# Mutating a minibinder against small ribosomal subunit protein uS8m

The target is small ribosomal subunit protein uS8m from Saccharomycetales.

Target sequence: MPLLHASNLCAHLQNVARVGRPLTSIPHNKLNLQIALGLYREGFLSGVQRGDIYGPDAVYTETTPQNVASRRLWIELKYRQNQPVLNSLKLVSKPSRRMVLTTEELRQLQLGRKVKFVNPPKIGEVILIKTPGKDGNVIDLNEACRRFLGGEVILRAS

Starting binder sequence: GEREELLEAVLELIRRAREFRESGSEEDEREFEDLFFEYMDRFPSAEAEIVFIDIYQWMVDDKENRRERIRRHLRQLRERQ

Co-folded model of the target and the binder:
């Protein structure tokens, strides 16, 4: 479980947003892609692109470098009136304490109740849940509740 | 062969993205996402990944530059058949 990598992702993106940079990269793996696309769906990011350590891939037909070994996900942060839309990004489930909640527990969070060590979402805050199983995905708290799914509370973004 | 399968996958993802945009339903979005990640696993090449991610983002946020990139992808895939 790459929760240690998700911790680094959260710290990195928050630092980049704080200094106002428009573009940065994170390691390319399935969980990071699911998190990045989840944040993109919720409107925190302007774009997600494949690339290498030097930058996003510019022209995919030109030397798609036939299986480039080191892959990165390039994240375009969104800004409004010179302020980052992604203001805070915090890991909830940590390697030392995994926060896996049942469907009912997630519903209690949605209703505004603290569950175990997880505070309910603040106004405008998005909580991302990693659903279990081979075909699991990263979805927001409201979707998890609508689908009657439990899962691991990965992070919260605001 | 493999190029034909990729073109078919790209066209299917585009079709599913259009279905979601027309319906707005969470079920259509979920079906698209399930297929997207299945295709990411099935077509691991850099070319495929670039196209699939562009389609995903176009599904979420329909902009002219994203539509142009997708048209370019399709043209290139069709020309290589």

All structures and binding effects described here come from computation rather than measurement.

## 1. E49Q

Binder Glu49, in helix 3, hydrogen-bonds to target His28 and forms salt bridges with Arg50 and Arg71. The E49Q change is predicted to be about neutral for binding and is not kept. Gln49 hydrogen-bonds to all three target residues, which in this design may make up for the lost charge pairing.

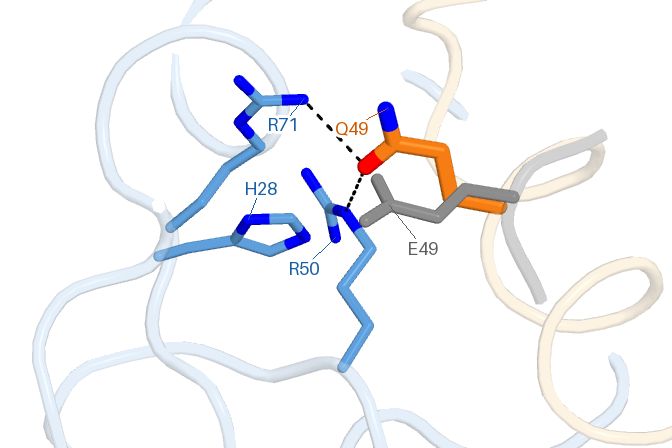
E49Q with target His28, Arg50 and Arg71, showing the old side chain in gray, the new one in orange and target residues in blue. The close-ups each come from a single predicted structure, whose polar contacts are dashed; some don't hold up in repeat predictions, and the text doesn't count them.

## 2. D41S

Binder Asp41, in helix 2, forms a salt bridge with target Lys30. D41S leaves the binder's predicted grip about the same, and aspartate stays. Ser41 has no lasting partner, while binder Arg80 gains contact with target Tyr60. Either the salt bridge contributes little, or the new contact offsets its loss.

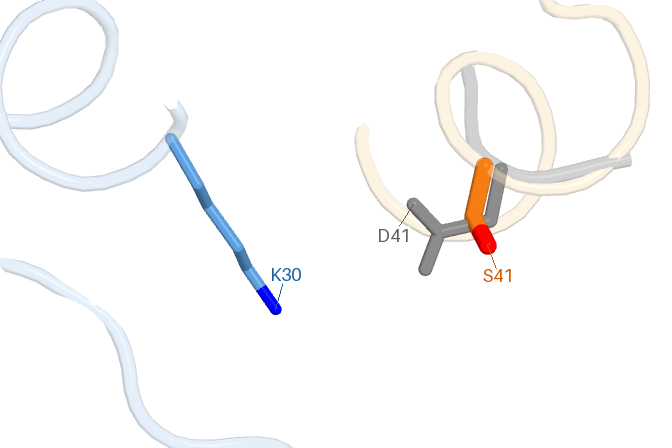
D41S beside target Lys30.

## 3. A46L

Binder Ala46, in helix 3, rests against target Arg50. When A46L is modeled, the complex is destabilized, so alanine stays. Leucine touches target Arg50, Thr63 and Asn67 and makes a backbone hydrogen bond to Thr63, but binder Glu49 loses its packing against Arg50. The extra bulk may disturb its neighbors.

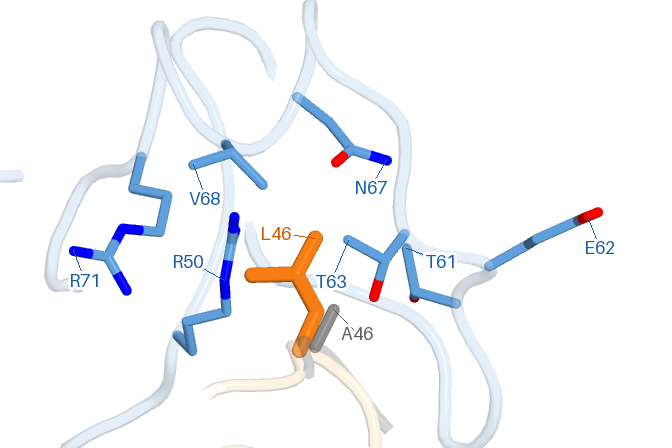
A46L with target Arg50, Thr63, Asn67 and nearby residues.

## 4. Y56P

Binder Tyr56, in helix 3, lies against target Leu37 and Arg41. The Y56P change is predicted to hurt binding severely and is dropped. Pro56 holds no stable contact, and the binder adopts a different pose. Proline removes the aromatic ring and cannot donate a backbone hydrogen bond, so both the packing and the helix probably suffer.

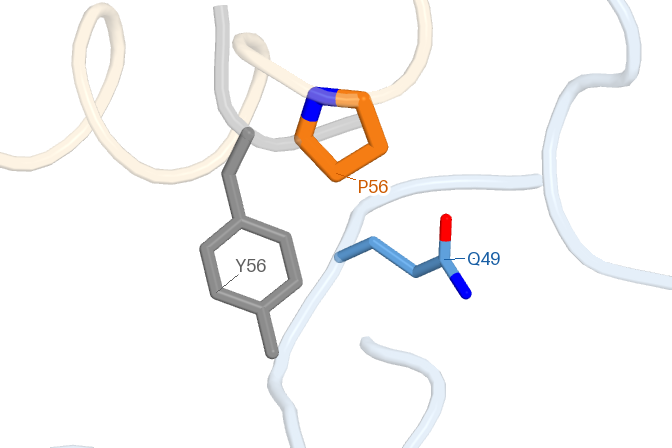
Y56P near target Gln49, with the earlier binder overlaid on the variant's pose.

## 5. A46E

This variant places an acid at binder Ala46, whose methyl group neighbors target Arg50. A46E renders the binder less sticky in the prediction and is set aside. Glu46 keeps the packing and adds a salt bridge to Arg50, so the contacts do not explain the loss. As with leucine, a larger side chain may fit poorly here.

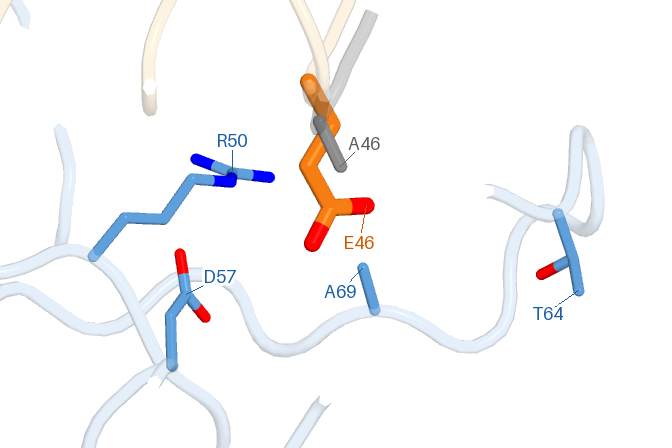
A46E with target Arg50, Asp57, Thr64 and Ala69.

## 6. F36V

Binder Phe36, in helix 2, sits against target Leu37. Modeling F36V gives a less stable complex, and phenylalanine is retained. Val36 makes no consistent contact, and binder Tyr56 loses its packing with target Arg41. Valine is probably too short to cover the leucine, and new salt bridges elsewhere on helix 2 do not appear to compensate.

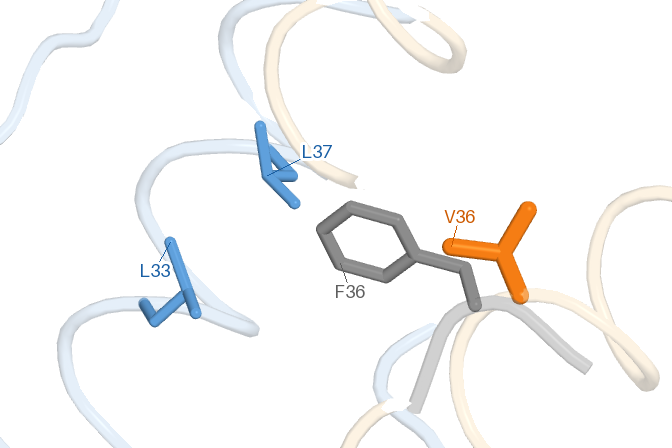
F36V with target Leu33 and Leu37.

## 7. I53Q

Binder Ile53, in helix 3, only grazes target Leu33 and Val48. The I53Q change greatly weakens predicted binding and is discarded. The variant cannot be placed reliably on the target, so its contacts are unknown. A plausible cause is the cost of burying a polar amide among hydrophobic side chains.

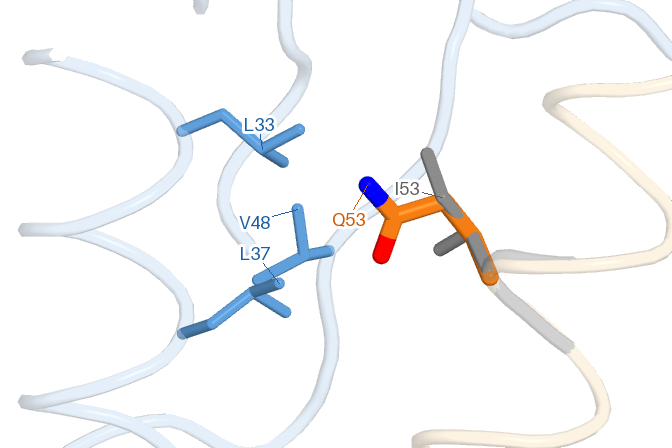
I53Q overlaid on the earlier design's pose, with target Leu33, Leu37 and Val48.

## 8. E26H

Binder Glu26, in helix 2, forms a salt bridge with target Arg146 but lies near the like charge of Glu143. E26H is predicted to make the binder stickier, and this variant becomes the best design so far. His26 lies against Arg146 and hydrogen-bonds to it. Histidine probably relieves the repulsion while still engaging the arginine.

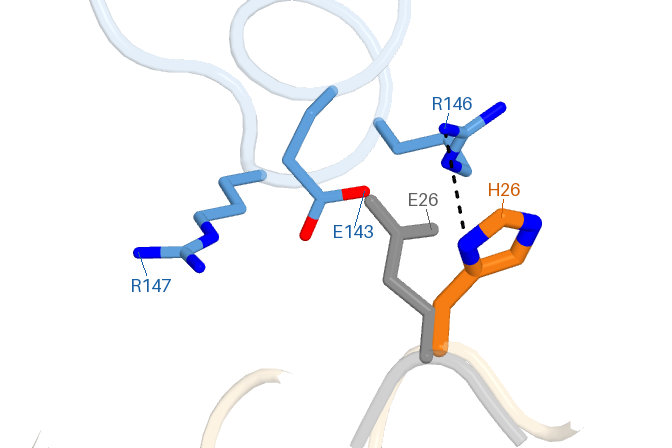
E26H with target Glu143, Arg146 and Arg147.

## 9. E49Q alongside His26

In the design carrying His26, binder Glu49 still hydrogen-bonds to target His28 and pairs with Arg50 and Arg71. When E49Q is modeled here, the complex is strongly destabilized, so glutamate stays. Gln49 keeps only the His28 bond, and the binder also loses contacts at target Tyr60 and Thr63. Unlike in the first variant, no hydrogen bonds replace the salt bridges, which may explain the different outcome. Why the background matters so much is unclear.

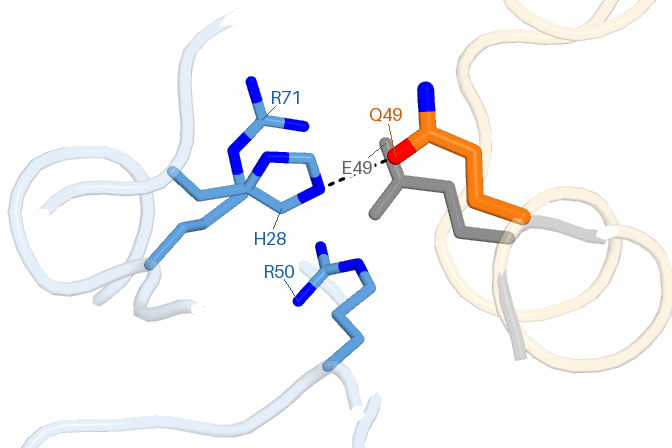
E49Q with target His28, Arg50 and Arg71.

## 10. E29T

Binder Glu29, in helix 2, leans on target Arg41. The E29T change is computed to hurt binding badly and is not adopted. Thr29 still touches Arg41, so local contacts do not explain the result. Elsewhere some contacts form, while others at target Asp57, Val59 and Thr63 disappear. Threonine's weak preference for helices may contribute.

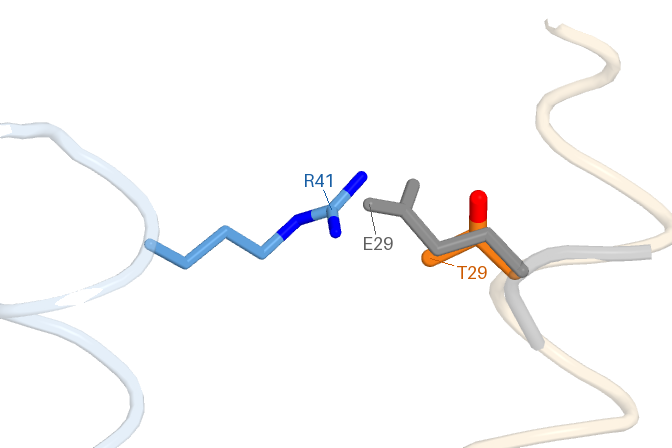
E29T beside target Arg41.

## 11. F37W

Binder Phe37, in helix 2, contacts target Leu33, Gln34 and Asn137. F37W renders the binder stickier in the model and joins E26H in the best design so far. Trp37 keeps those partners, reaches target Lys30 and Leu37, and hydrogen-bonds to Asn137. The indole seems suited to this mixed surface, offering both a broader nonpolar face and a hydrogen-bond donor.

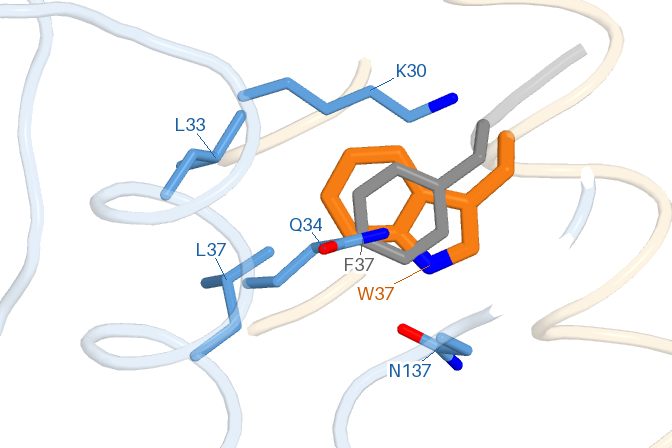
F37W with target Lys30, Leu33, Gln34, Leu37 and Asn137.

## 12. Q57D

Binder Gln57, in helix 3, fits against target Tyr40, Gly47 and Val48. It hydrogen-bonds to the Val48 main chain and has a backbone hydrogen bond with Tyr40. When Q57D is modeled, the complex is greatly destabilized, and glutamine stays. Asp57 bonds only to target Tyr40, the pose shifts, and binder Trp37, Asp41 and Glu49 lose contacts. Aspartate is shorter and lacks an amide donor, so it probably cannot anchor the binder to the target strand.

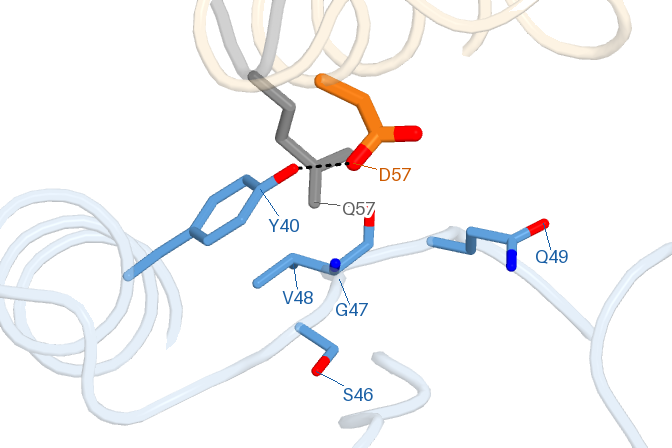
Q57D with target Tyr40 and Ser46 through Gln49.

## 13. E47N

Binder Glu47, in helix 3, touches target Tyr60. The E47N change is roughly neutral for predicted binding and is not carried forward. Asn47 touches the same tyrosine, although binder Gln76 no longer does. This contact apparently does not require a negative charge.

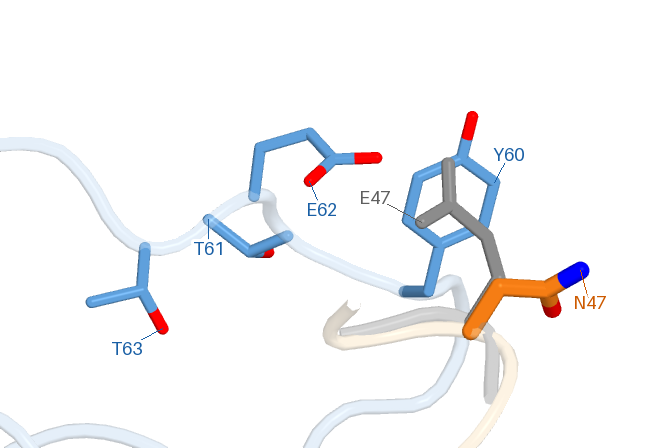
E47N with target Tyr60, Thr61, Glu62 and Thr63.

## 14. M40Y

Binder Met40, in helix 2, makes only glancing contact with target Leu33. M40Y makes the modeled binder stickier and is added to the best design so far. The new tyrosine lies against target Lys30 and Leu33, and binder Ala46 gains packing and a backbone hydrogen bond with target Glu62. The ring probably covers the leucine and the lysine's hydrocarbon stem more fully than flexible methionine does.

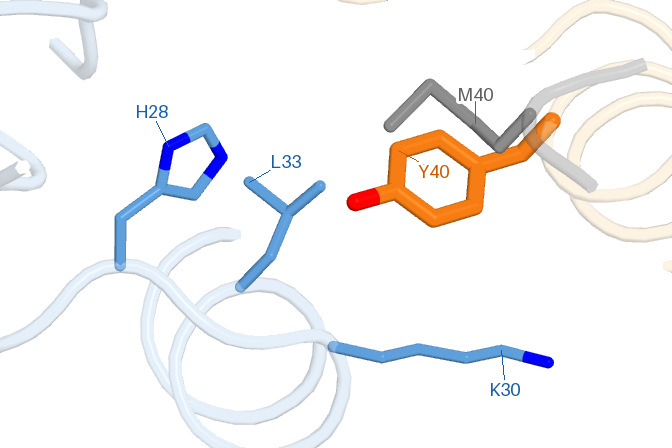
M40Y with target His28, Lys30 and Leu33.

## 15. I50R

Binder Ile50, in helix 3, rests on target Arg50 and Tyr60. When I50R is modeled, the stability of the complex is essentially unaffected, and isoleucine stays. The new arginine forms a salt bridge with target Asp57 and a hydrogen bond to Thr63. However, it approaches the positive charge of target Arg50, and binder Ala46 loses its hold on target Glu62. These gains and losses may cancel.

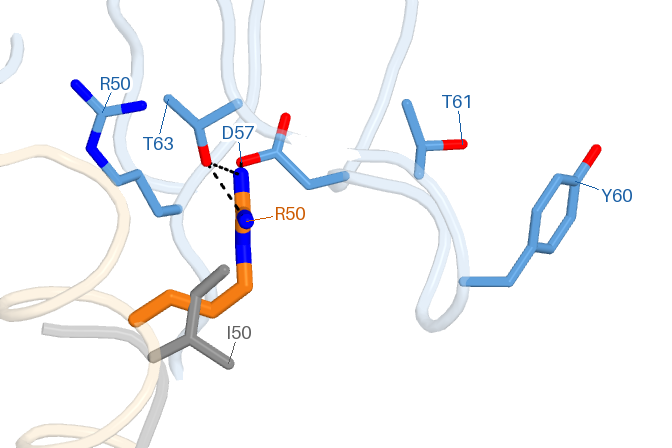
I50R with target Arg50, Asp57, Tyr60, Thr61 and Thr63.

## 16. R30E

Binder Arg30, in helix 2, lies against target Arg147 despite their like charges. R30E leaves the binder about as sticky as before in the prediction and is not kept. Glu30 forms a salt bridge with target Arg146 and touches Arg147, but it also meets the acidic Glu143. On this patch of mixed charge, reversal seems to trade one repulsion for another.

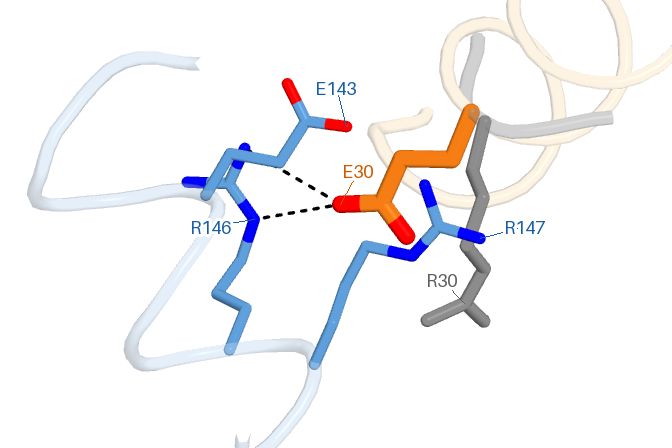
R30E with target Glu143, Arg146 and Arg147.

## 17. A46G

In the best design so far, binder Ala46 touches target Glu62 and makes a backbone hydrogen bond with it. The A46G change is predicted to hurt binding, so alanine remains. Gly46 loses both interactions and merely brushes target Arg50 and Tyr60. Removing the methyl group probably costs packing and loosens the helix.

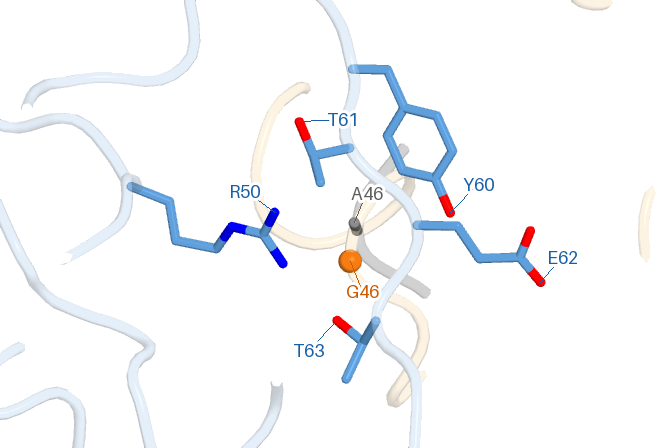
A46G with target Arg50 and Tyr60 through Thr63.

## 18. Q57R

Binder Gln57 contacts target Tyr40 and Val48, with hydrogen bonds to both. Q57R renders the binder less sticky in the model and is dropped. Arg57 keeps the Tyr40 interactions but loses Val48, and binder Arg66 loses its hydrogen bonds to target Tyr40 and Ser46. As with aspartate, the missing bond to the Val48 backbone is a likely cause.

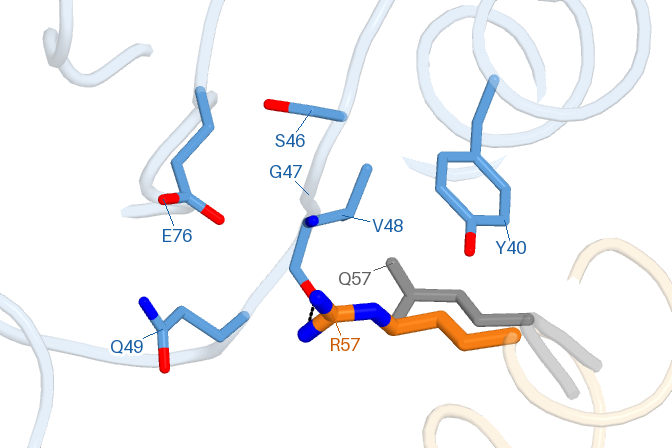
Q57R with target Tyr40, Ser46 through Gln49, and Glu76.

## The final design and what the target favors

The best design overall is E26H+F37W+M40Y. It is predicted to bind far better than the starting design, and its interface is modeled with confidence.

Final binder sequence: GEREELLEAVLELIRRAREFRESGSHEDEREFEDLFWEYYDRFPSAEAEIVFIDIYQWMVDDKENRRERIRRHLRQLRERQ

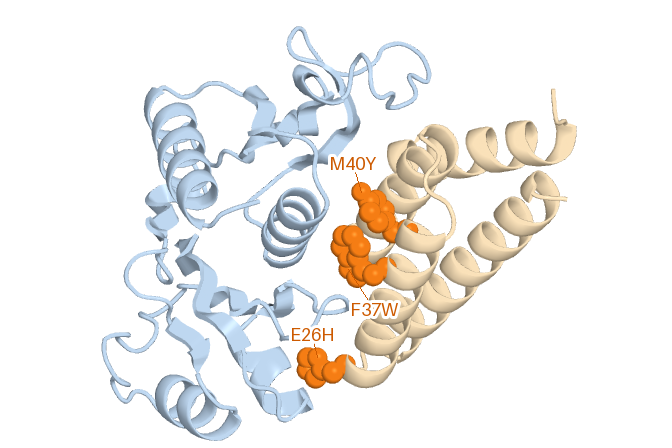
The final complex, with the target in pale blue, the binder in pale orange and the E26H+F37W+M40Y side chains as orange spheres.

On binder helix 2, the predictions favor large aromatic side chains over the target helix that bears Lys30, Leu33, Gln34 and Leu37. Binder Phe36, Trp37 and Tyr40 cover this surface. Facing the mixed charges of target Glu143, Arg146 and Arg147, a hydrogen-bonding histidine is preferred to glutamate at binder position 26, whereas either charge is tolerated at position 30.

On binder helix 3, the predictions favor keeping hydrophobic Ile53 against target Leu33, aromatic Tyr56 against target Leu37 and Arg41, and the Gln57 amide bonded to the backbone of target Val48. An acid is the safer choice at binder position 49, opposite target His28 and Arg50. At position 46, alanine does better than glycine, leucine or glutamate. Binder positions 41, 47 and 50 accept the substitutions tried, without predicted gain.

The models argue against shrinking binder Phe36, making Ile53 polar, placing proline at 56 or threonine at 29, and exchanging Gln57 for a charged residue. They do not reliably reward an added salt bridge. They favor broader aromatic packing and less charge repulsion, with the hydrogen bond to the target strand left intact.